User: How does a small protein grip a site made largely of loops, where exposed backbone and charged side chains lie among a few greasy ones? The target is the acyl-CoA thioesterase YigI, and the binder is a 79-residue minibinder.

Target: MSLSPIQVSQGFNLMLGVQLLDWTAQGVTGQMRLRADMLNSAGIAHGGVYCSLLDFACGVAGCHAPEGEPRKFCVTLSLNTNFIASAVEGDLLTVRARRVGGGSRLFFAEAEIHNEDGALLAKGSGAFRHISPRNQDMRG

Starting binder: SEVDEVVRKLEEVIEEALSKKEFNLIGVPKDQIGSISIEVLKEAGKRLKEKYKKERNVKVQVFSDGENILILLRELPRR

Folding the sequences together gives this model.
């Protein structure tokens, strides 16, 4: 019987279209092409798009587990963002995040977004809480 | 062996994804593949990583999320 694989990204993160390039104990790298529907009224990247990328990458970075071991899940408690430079439609944005502290219940992470030329576009840092994959004490 | 069987099953998933040019995070539900120990999954992941890097120039990383086996695929740059 053939296996029926599934798309793991769902909801908002699926709509963003972020592709993971690497996911290790040292951090995560992801990429996203900036689309026309991600621009603000001035025709540059909406700040919310930067926030969404930083939030995604920080959470993924802190939820890594060694190969063969189940990864963790998390929810965002706080995210602080500095918007540094603009991006335009068609730009390829690379986000890199790493865990910078925490323990078994809470972790802290930081991330940066760069364009193809290596220019820094945004920085973020946040606090996150680990949750069970199917938290039976909380309705999902 | 059990590792060999897991490798073969996951290879089917990886090959289908590569044929569609879909290089990202794939989930294989646990109920489709059965109970697999951590040690078996680690060894299978190691073999897949080595094979796909060598034969297809593809980076493979295998994880678990408790309900699924997760496979991250990335086509590596050519020299």
């Amino acid at each position: 019987m053939s296996l029926s694989p599934i798309q793991v990204s769902q909801g908002f993160n699926l709509m963003l279209g972020v592709q993971l390039l690497d996911w290790t104990a040292q951090g995560v790298t992801g990429q996203m092409r900036l689309r026309a529907d991600m621009l603000n009224s001035a025709g540059i990247a909406h700040g919310g798009v930067y926030c969404s990328l930083l939030d995604f990458a920080c959470g993924v970075a802190g939820c890594h587990a060694p190969e063969g071991e189940p990864r963790k899940f998390c929810v965002t408690l706080s995210l602080n963002t500095n918007f540094i430079a603009s991006a335009v439609e068609g730009d390829l944005l690379t986000v890199r995040a790493r865990r910078v502290g925490g323990g078994s219940r809470l972790f802290f992470a930081e991330a940066e977004i760069h364009n193809e030329d290596g220019a820094l576009l945004a920085k973020g840092s946040g606090a996150f809480r680990h949750i069970s994959p199917r938290n039976q004490d909380m309705r999902g | 062996s059990e590792v060999d069987e897991v490798v073969r099953k996951l290879e089917e998933v990886i090959e289908e994804a590569l044929s569609k040019k879909e290089f990202n995070l794939i989930g294989v539900p646990k109920d489709q593949i059965g109970s697999i120990s951590i040690e078996v999954l680690k060894e299978a992941g190691k073999r897949l990583k080595e094979k796909y890097k060598k034969e297809r120039n593809v980076k493979v990383q295998v994880f678990s999320d408790g309900e699924n086996i997760l496979i991250l695929l990335r086509e590596l740059p050519r020299r």

Reply: It has to cover the greasy groups while replacing the hydrogen bonds that polar groups make with water. All structures here are modelled, so every binding effect is a prediction, not a measurement.

User: The first trial is E67->D, in a binder loop that grazes target R134. What happens to binding?

Reply: It is predicted to go down, so the start remains the running best. The model cannot place the variant confidently, and so faint a contact doesn't explain the loss.

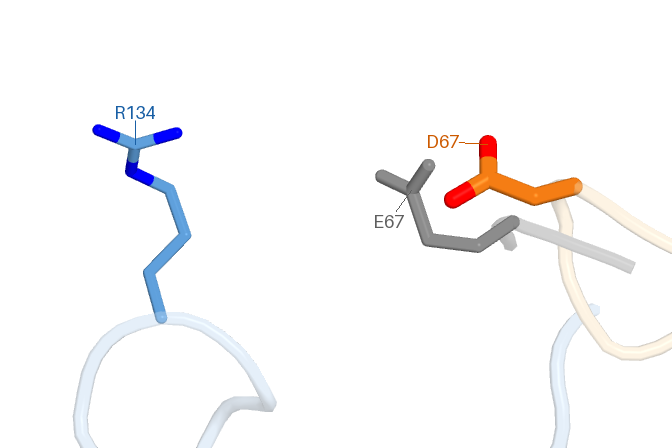
E67->D near target R134, with the old side chain gray, the new one orange and target residues blue. Only one of the repeated predictions is pictured each time, with dashes for its possible hydrogen bonds; the text counts only contacts that most of the models share.

User: Binder I38, in helix 2, rests on target G68 and E69, while S64, in strand 2, pairs backbones with target R71. Would I38->L with S64->V help or hurt?

Reply: Hurt, by prediction. No reliable pose emerges, and neither change can be blamed individually.

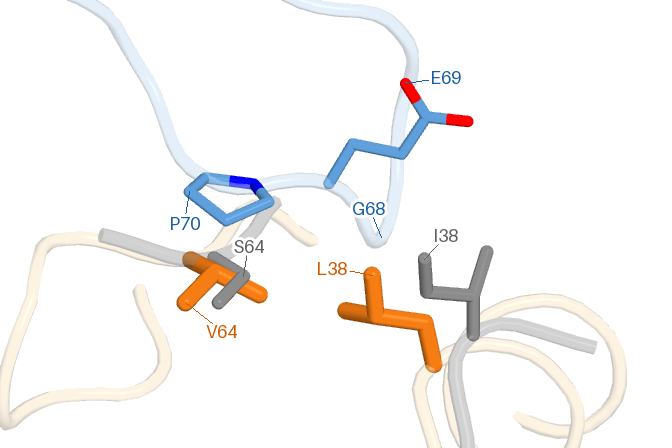
I38->L and S64->V with target G68, E69 and P70.

User: Binder G27, in strand 1, makes a backbone hydrogen bond with target I6. True or false: G27->W binds about as well as the running best?

Reply: False; it is predicted to bind worse. Its placement is uncertain, but a bulky ring may not fit where the backbones meet.

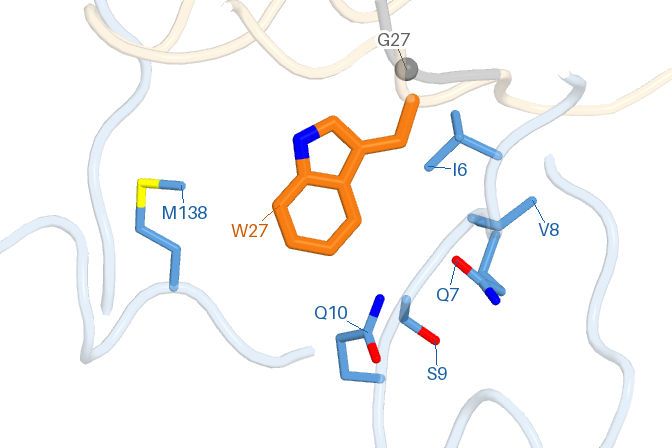
G27->W with target I6 through Q10 and M138.

User: Suppose the change is S64->N, at the serine paired with target R71. What happens?

Reply: Predicted binding increases greatly, making this the running best. N64 keeps the pairing, hydrogen-bonds to the backbone of target G68 and packs against E69 and P70. Binder D65 also gains a salt bridge to R71. The amide probably reaches loop backbone that serine is too short for.

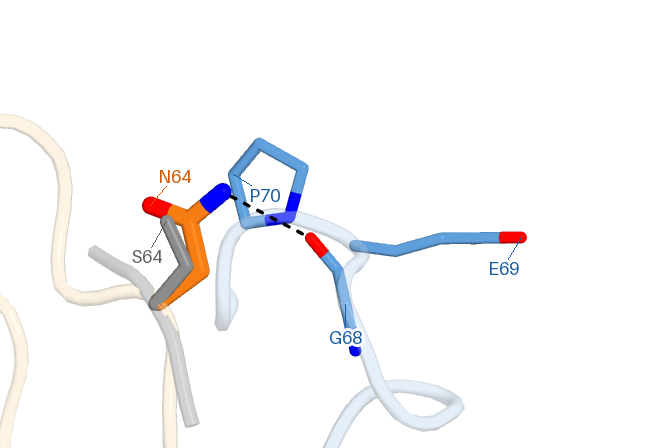
S64->N with target G68, E69 and P70.

User: Binder L25, in strand 1, leans on target V8. Would L25->Q outcompete the running best?

Reply: Yes, the models suggest so, and it carries forward. Q25 still touches V8 and adds hydrogen bonds to target S9 and the L20 backbone, while binder L70 picks up target W23. Glutamine seems to keep the packing while satisfying polar groups that leucine cannot.

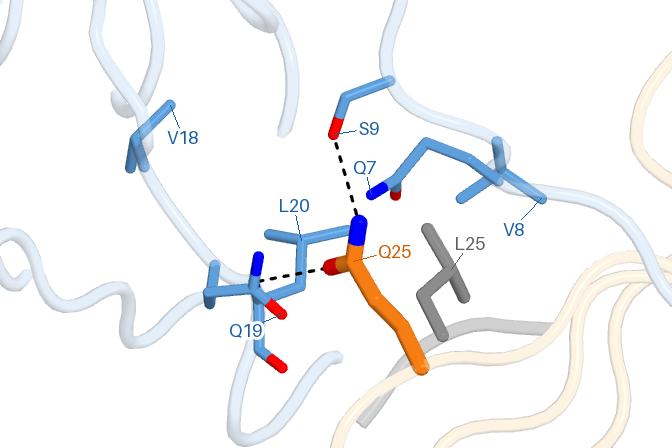
L25->Q with target Q7 through S9 and V18 through L20.

User: Binder E16, in helix 1, has no stable target contact. Does E16->K bind more or less avidly?

Reply: About equally, by prediction, so it is set aside. The lysine only brushes target S2 and L3, apparently too lightly to matter.

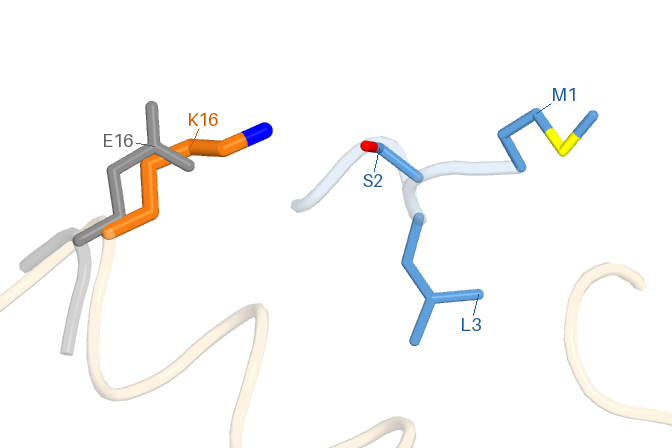
E16->K with target M1, S2 and L3.

User: What happens if E16->K comes with I26->M, whose isoleucine in strand 1 sits against target P5?

Reply: Predicted binding stays put, and the running best stands. K16 finds no lasting partner, although binder K9 now touches target L3. M26 still covers P5, so methionine seems an adequate substitute.

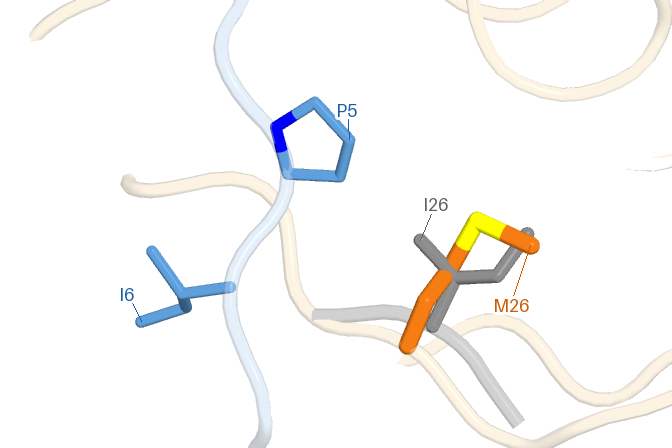
I26->M with target P5 and I6.

User: Binder Q25 touches target V8 and bonds to S9 and the L20 backbone. Would Q25->K help or hurt?

Reply: Hurt, and by a large predicted margin. K25 retains V8 and S9 but loses the L20 bond, and binder L70 leaves target V8 and W23. An amide both donates and accepts hydrogen bonds, whereas lysine only donates. Uncharged leucine also lacks the L20 bond, so confining a charge here may add to the cost.

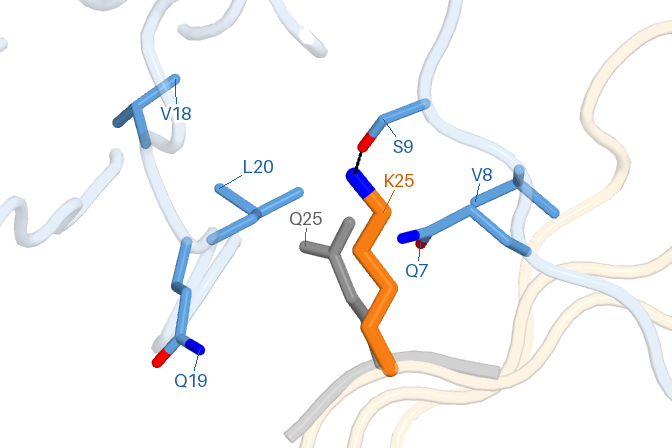
Q25->K with target Q7 through S9 and V18 through L20.

User: Next, E16->K, at that unengaged helix position, comes with Q32->R, whose loop glutamine touches target S4 and bonds to its backbone. True or false: this binds about as well as the running best?

Reply: False; it is predicted to bind better, and both changes carry forward. R32 trades S4 for packing on target L3. K16 now hydrogen-bonds to S2, S4 and the L3 backbone and packs on L3 and P5, while binder K9 and E12 also engage L3. Since E16->K alone is neutral, arginine may help position the target's N-terminus for the lysine, but Q32->R is never tried alone.

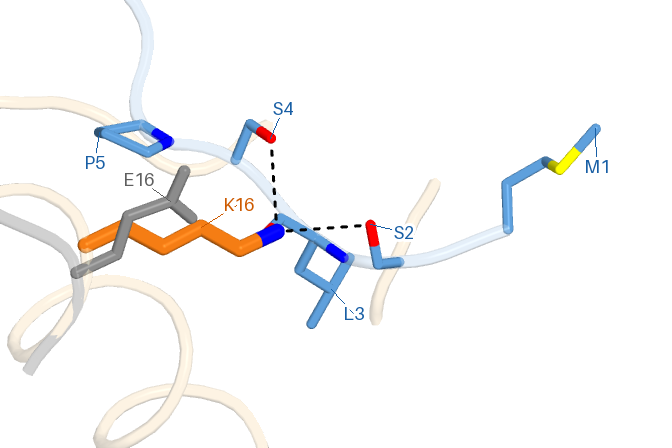
E16->K with target M1 through P5.

User: Binder N64 bonds to the backbones of target G68 and R71 and touches E69 and P70. What follows from N64->E?

Reply: Predicted binding decreases. E64 keeps P70 and R71 but loses G68 and E69. A carboxylate cannot donate a hydrogen bond to a backbone carbonyl, and the acidic loop may repel it.

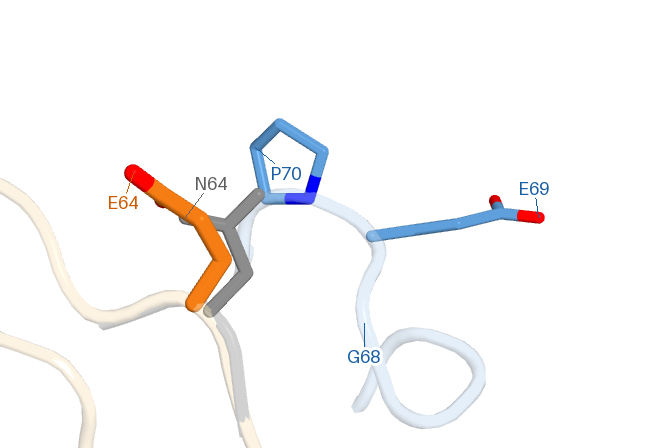
N64->E with target G68, E69 and P70.

User: Would N64->Q, replacing that same asparagine, outcompete the running best?

Reply: Plausibly not; they look evenly matched in the models, so N64 stays. Q64 preserves the G68 bond and adds a backbone bond to target E69, although binder I38 slips off that loop. The amide seems to matter more than its exact reach.

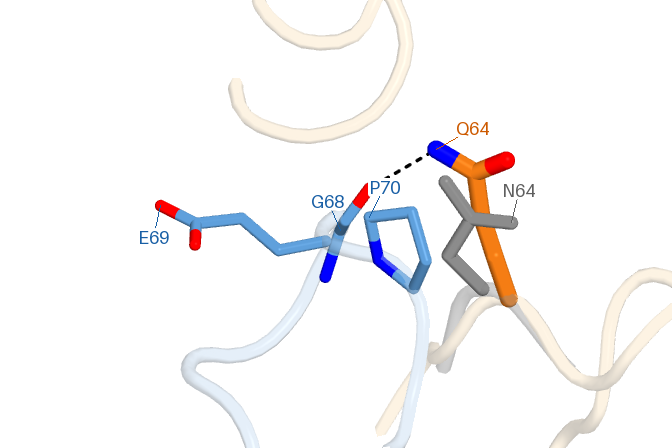
N64->Q with target G68, E69 and P70.

User: Binder A17, in helix 1, just reaches target P5, and K59, in strand 2, forms a salt bridge with target D22. Does A17->L with K59->I bind more or less avidly?

Reply: Much less avidly, by prediction. L17 packs on P5, but I59 has no steady partner, and binder E12 and V13 lose contacts with target L3 and S4. The missing salt bridge, crowding of the N-terminus or both could be responsible.

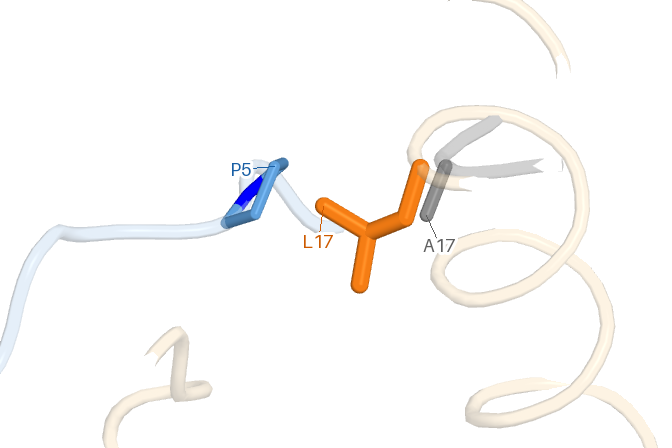
A17->L and K59->I, with target P5 shown.

User: What happens with G27->D, at the glycine paired with target I6?

Reply: Binding is expected to go down. D27 touches target Q7, but the I6 bond disappears and helix 1 loses some hold on the N-terminus. Given the tryptophan result, there may be little room for a side chain.

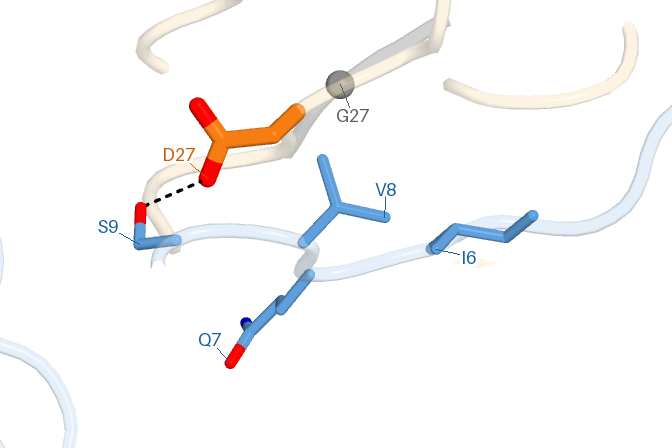
G27->D with target I6 through S9.

User: Would N64->R, replacing the amide bonded to target G68, help or hurt?

Reply: Hurt, the models say. R64 keeps target P70 and R71 but loses the G68 bond, and binder K9 and E12 release target L3. With both charges faring poorly, a well-placed amide probably matters more than attraction to the acidic loop.

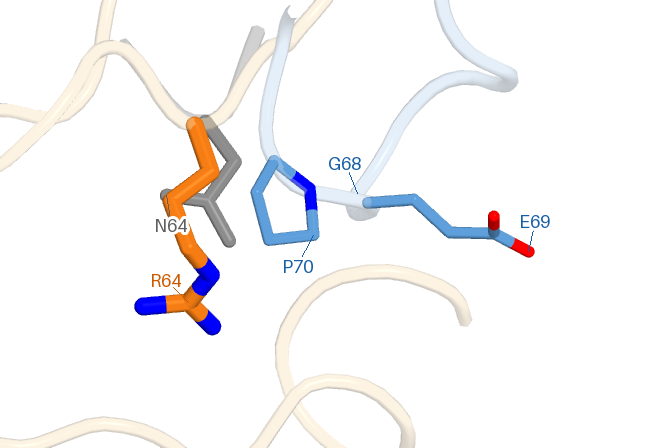
N64->R with target G68, E69 and P70.

User: True or false: I26->Y, at the isoleucine against target P5, leaves binding about equal?

Reply: False; predicted binding is worse. Y26 still covers P5, and binder V13 loses target S4. The contacts explain little, though a rigid ring may fit less easily than isoleucine or methionine.

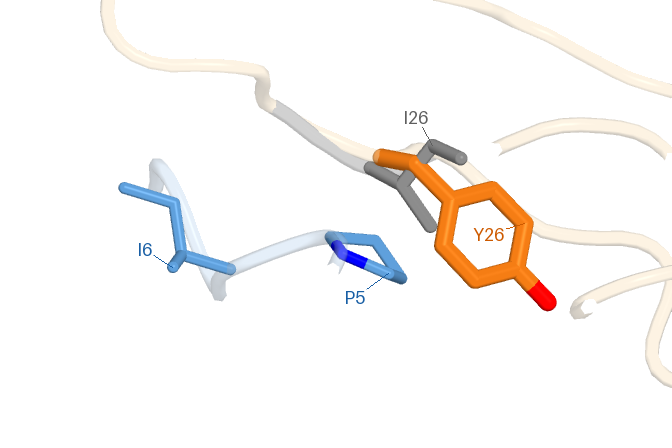
I26->Y with target P5 and I6.

User: Binder L72, in strand 3, lies against target L20 and D22. Suppose it changes, L72->I?

Reply: Predicted binding stays put, so leucine remains. I72 packs on target L20 and L21 instead, suggesting either aliphatic shape serves.

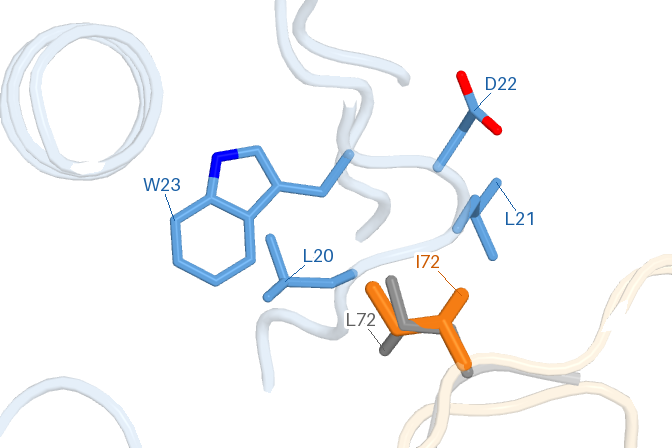
L72->I with target L20 through W23.

User: Which design is best overall?

Reply: The one carrying S64->N, L25->Q, E16->K and Q32->R. Its interface is modelled confidently, and it is predicted to bind far better than the start.

Final binder: SEVDEVVRKLEEVIEKALSKKEFNQIGVPKDRIGSISIEVLKEAGKRLKEKYKKERNVKVQVFNDGENILILLRELPRR

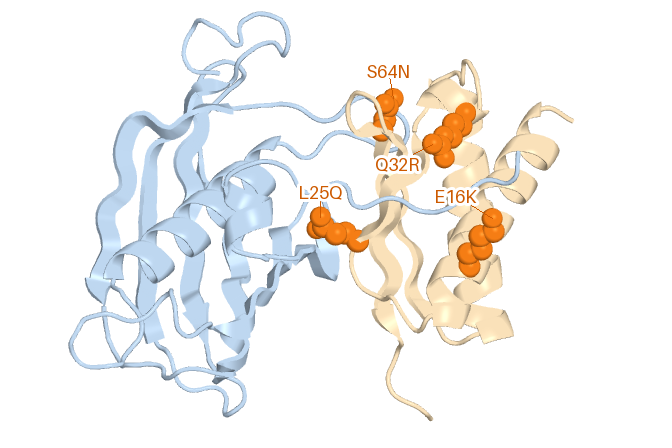
The final complex, with the target pale blue, the binder pale orange and side chains that differ from the start as orange spheres.

User: So what does this target want from a binder?

Reply: The predictions favor neutral amides that reach its backbone: asparagine or glutamine at binder position 64 for target G68, and glutamine at 25 for target L20 and S9. They favor K16 together with R32 around the target's N-terminus, glycine at 27 against target I6, and moderately sized hydrophobic side chains at 26 and 72 for target P5 and L20. Binder K59 is worth keeping opposite target D22, although its contribution is never isolated.

They disfavor lysine at binder position 25, either charge at 64, tryptophan or aspartate at 27, tyrosine at 26 and aspartate at 67, along with the pairs I38->L with S64->V and A17->L with K59->I.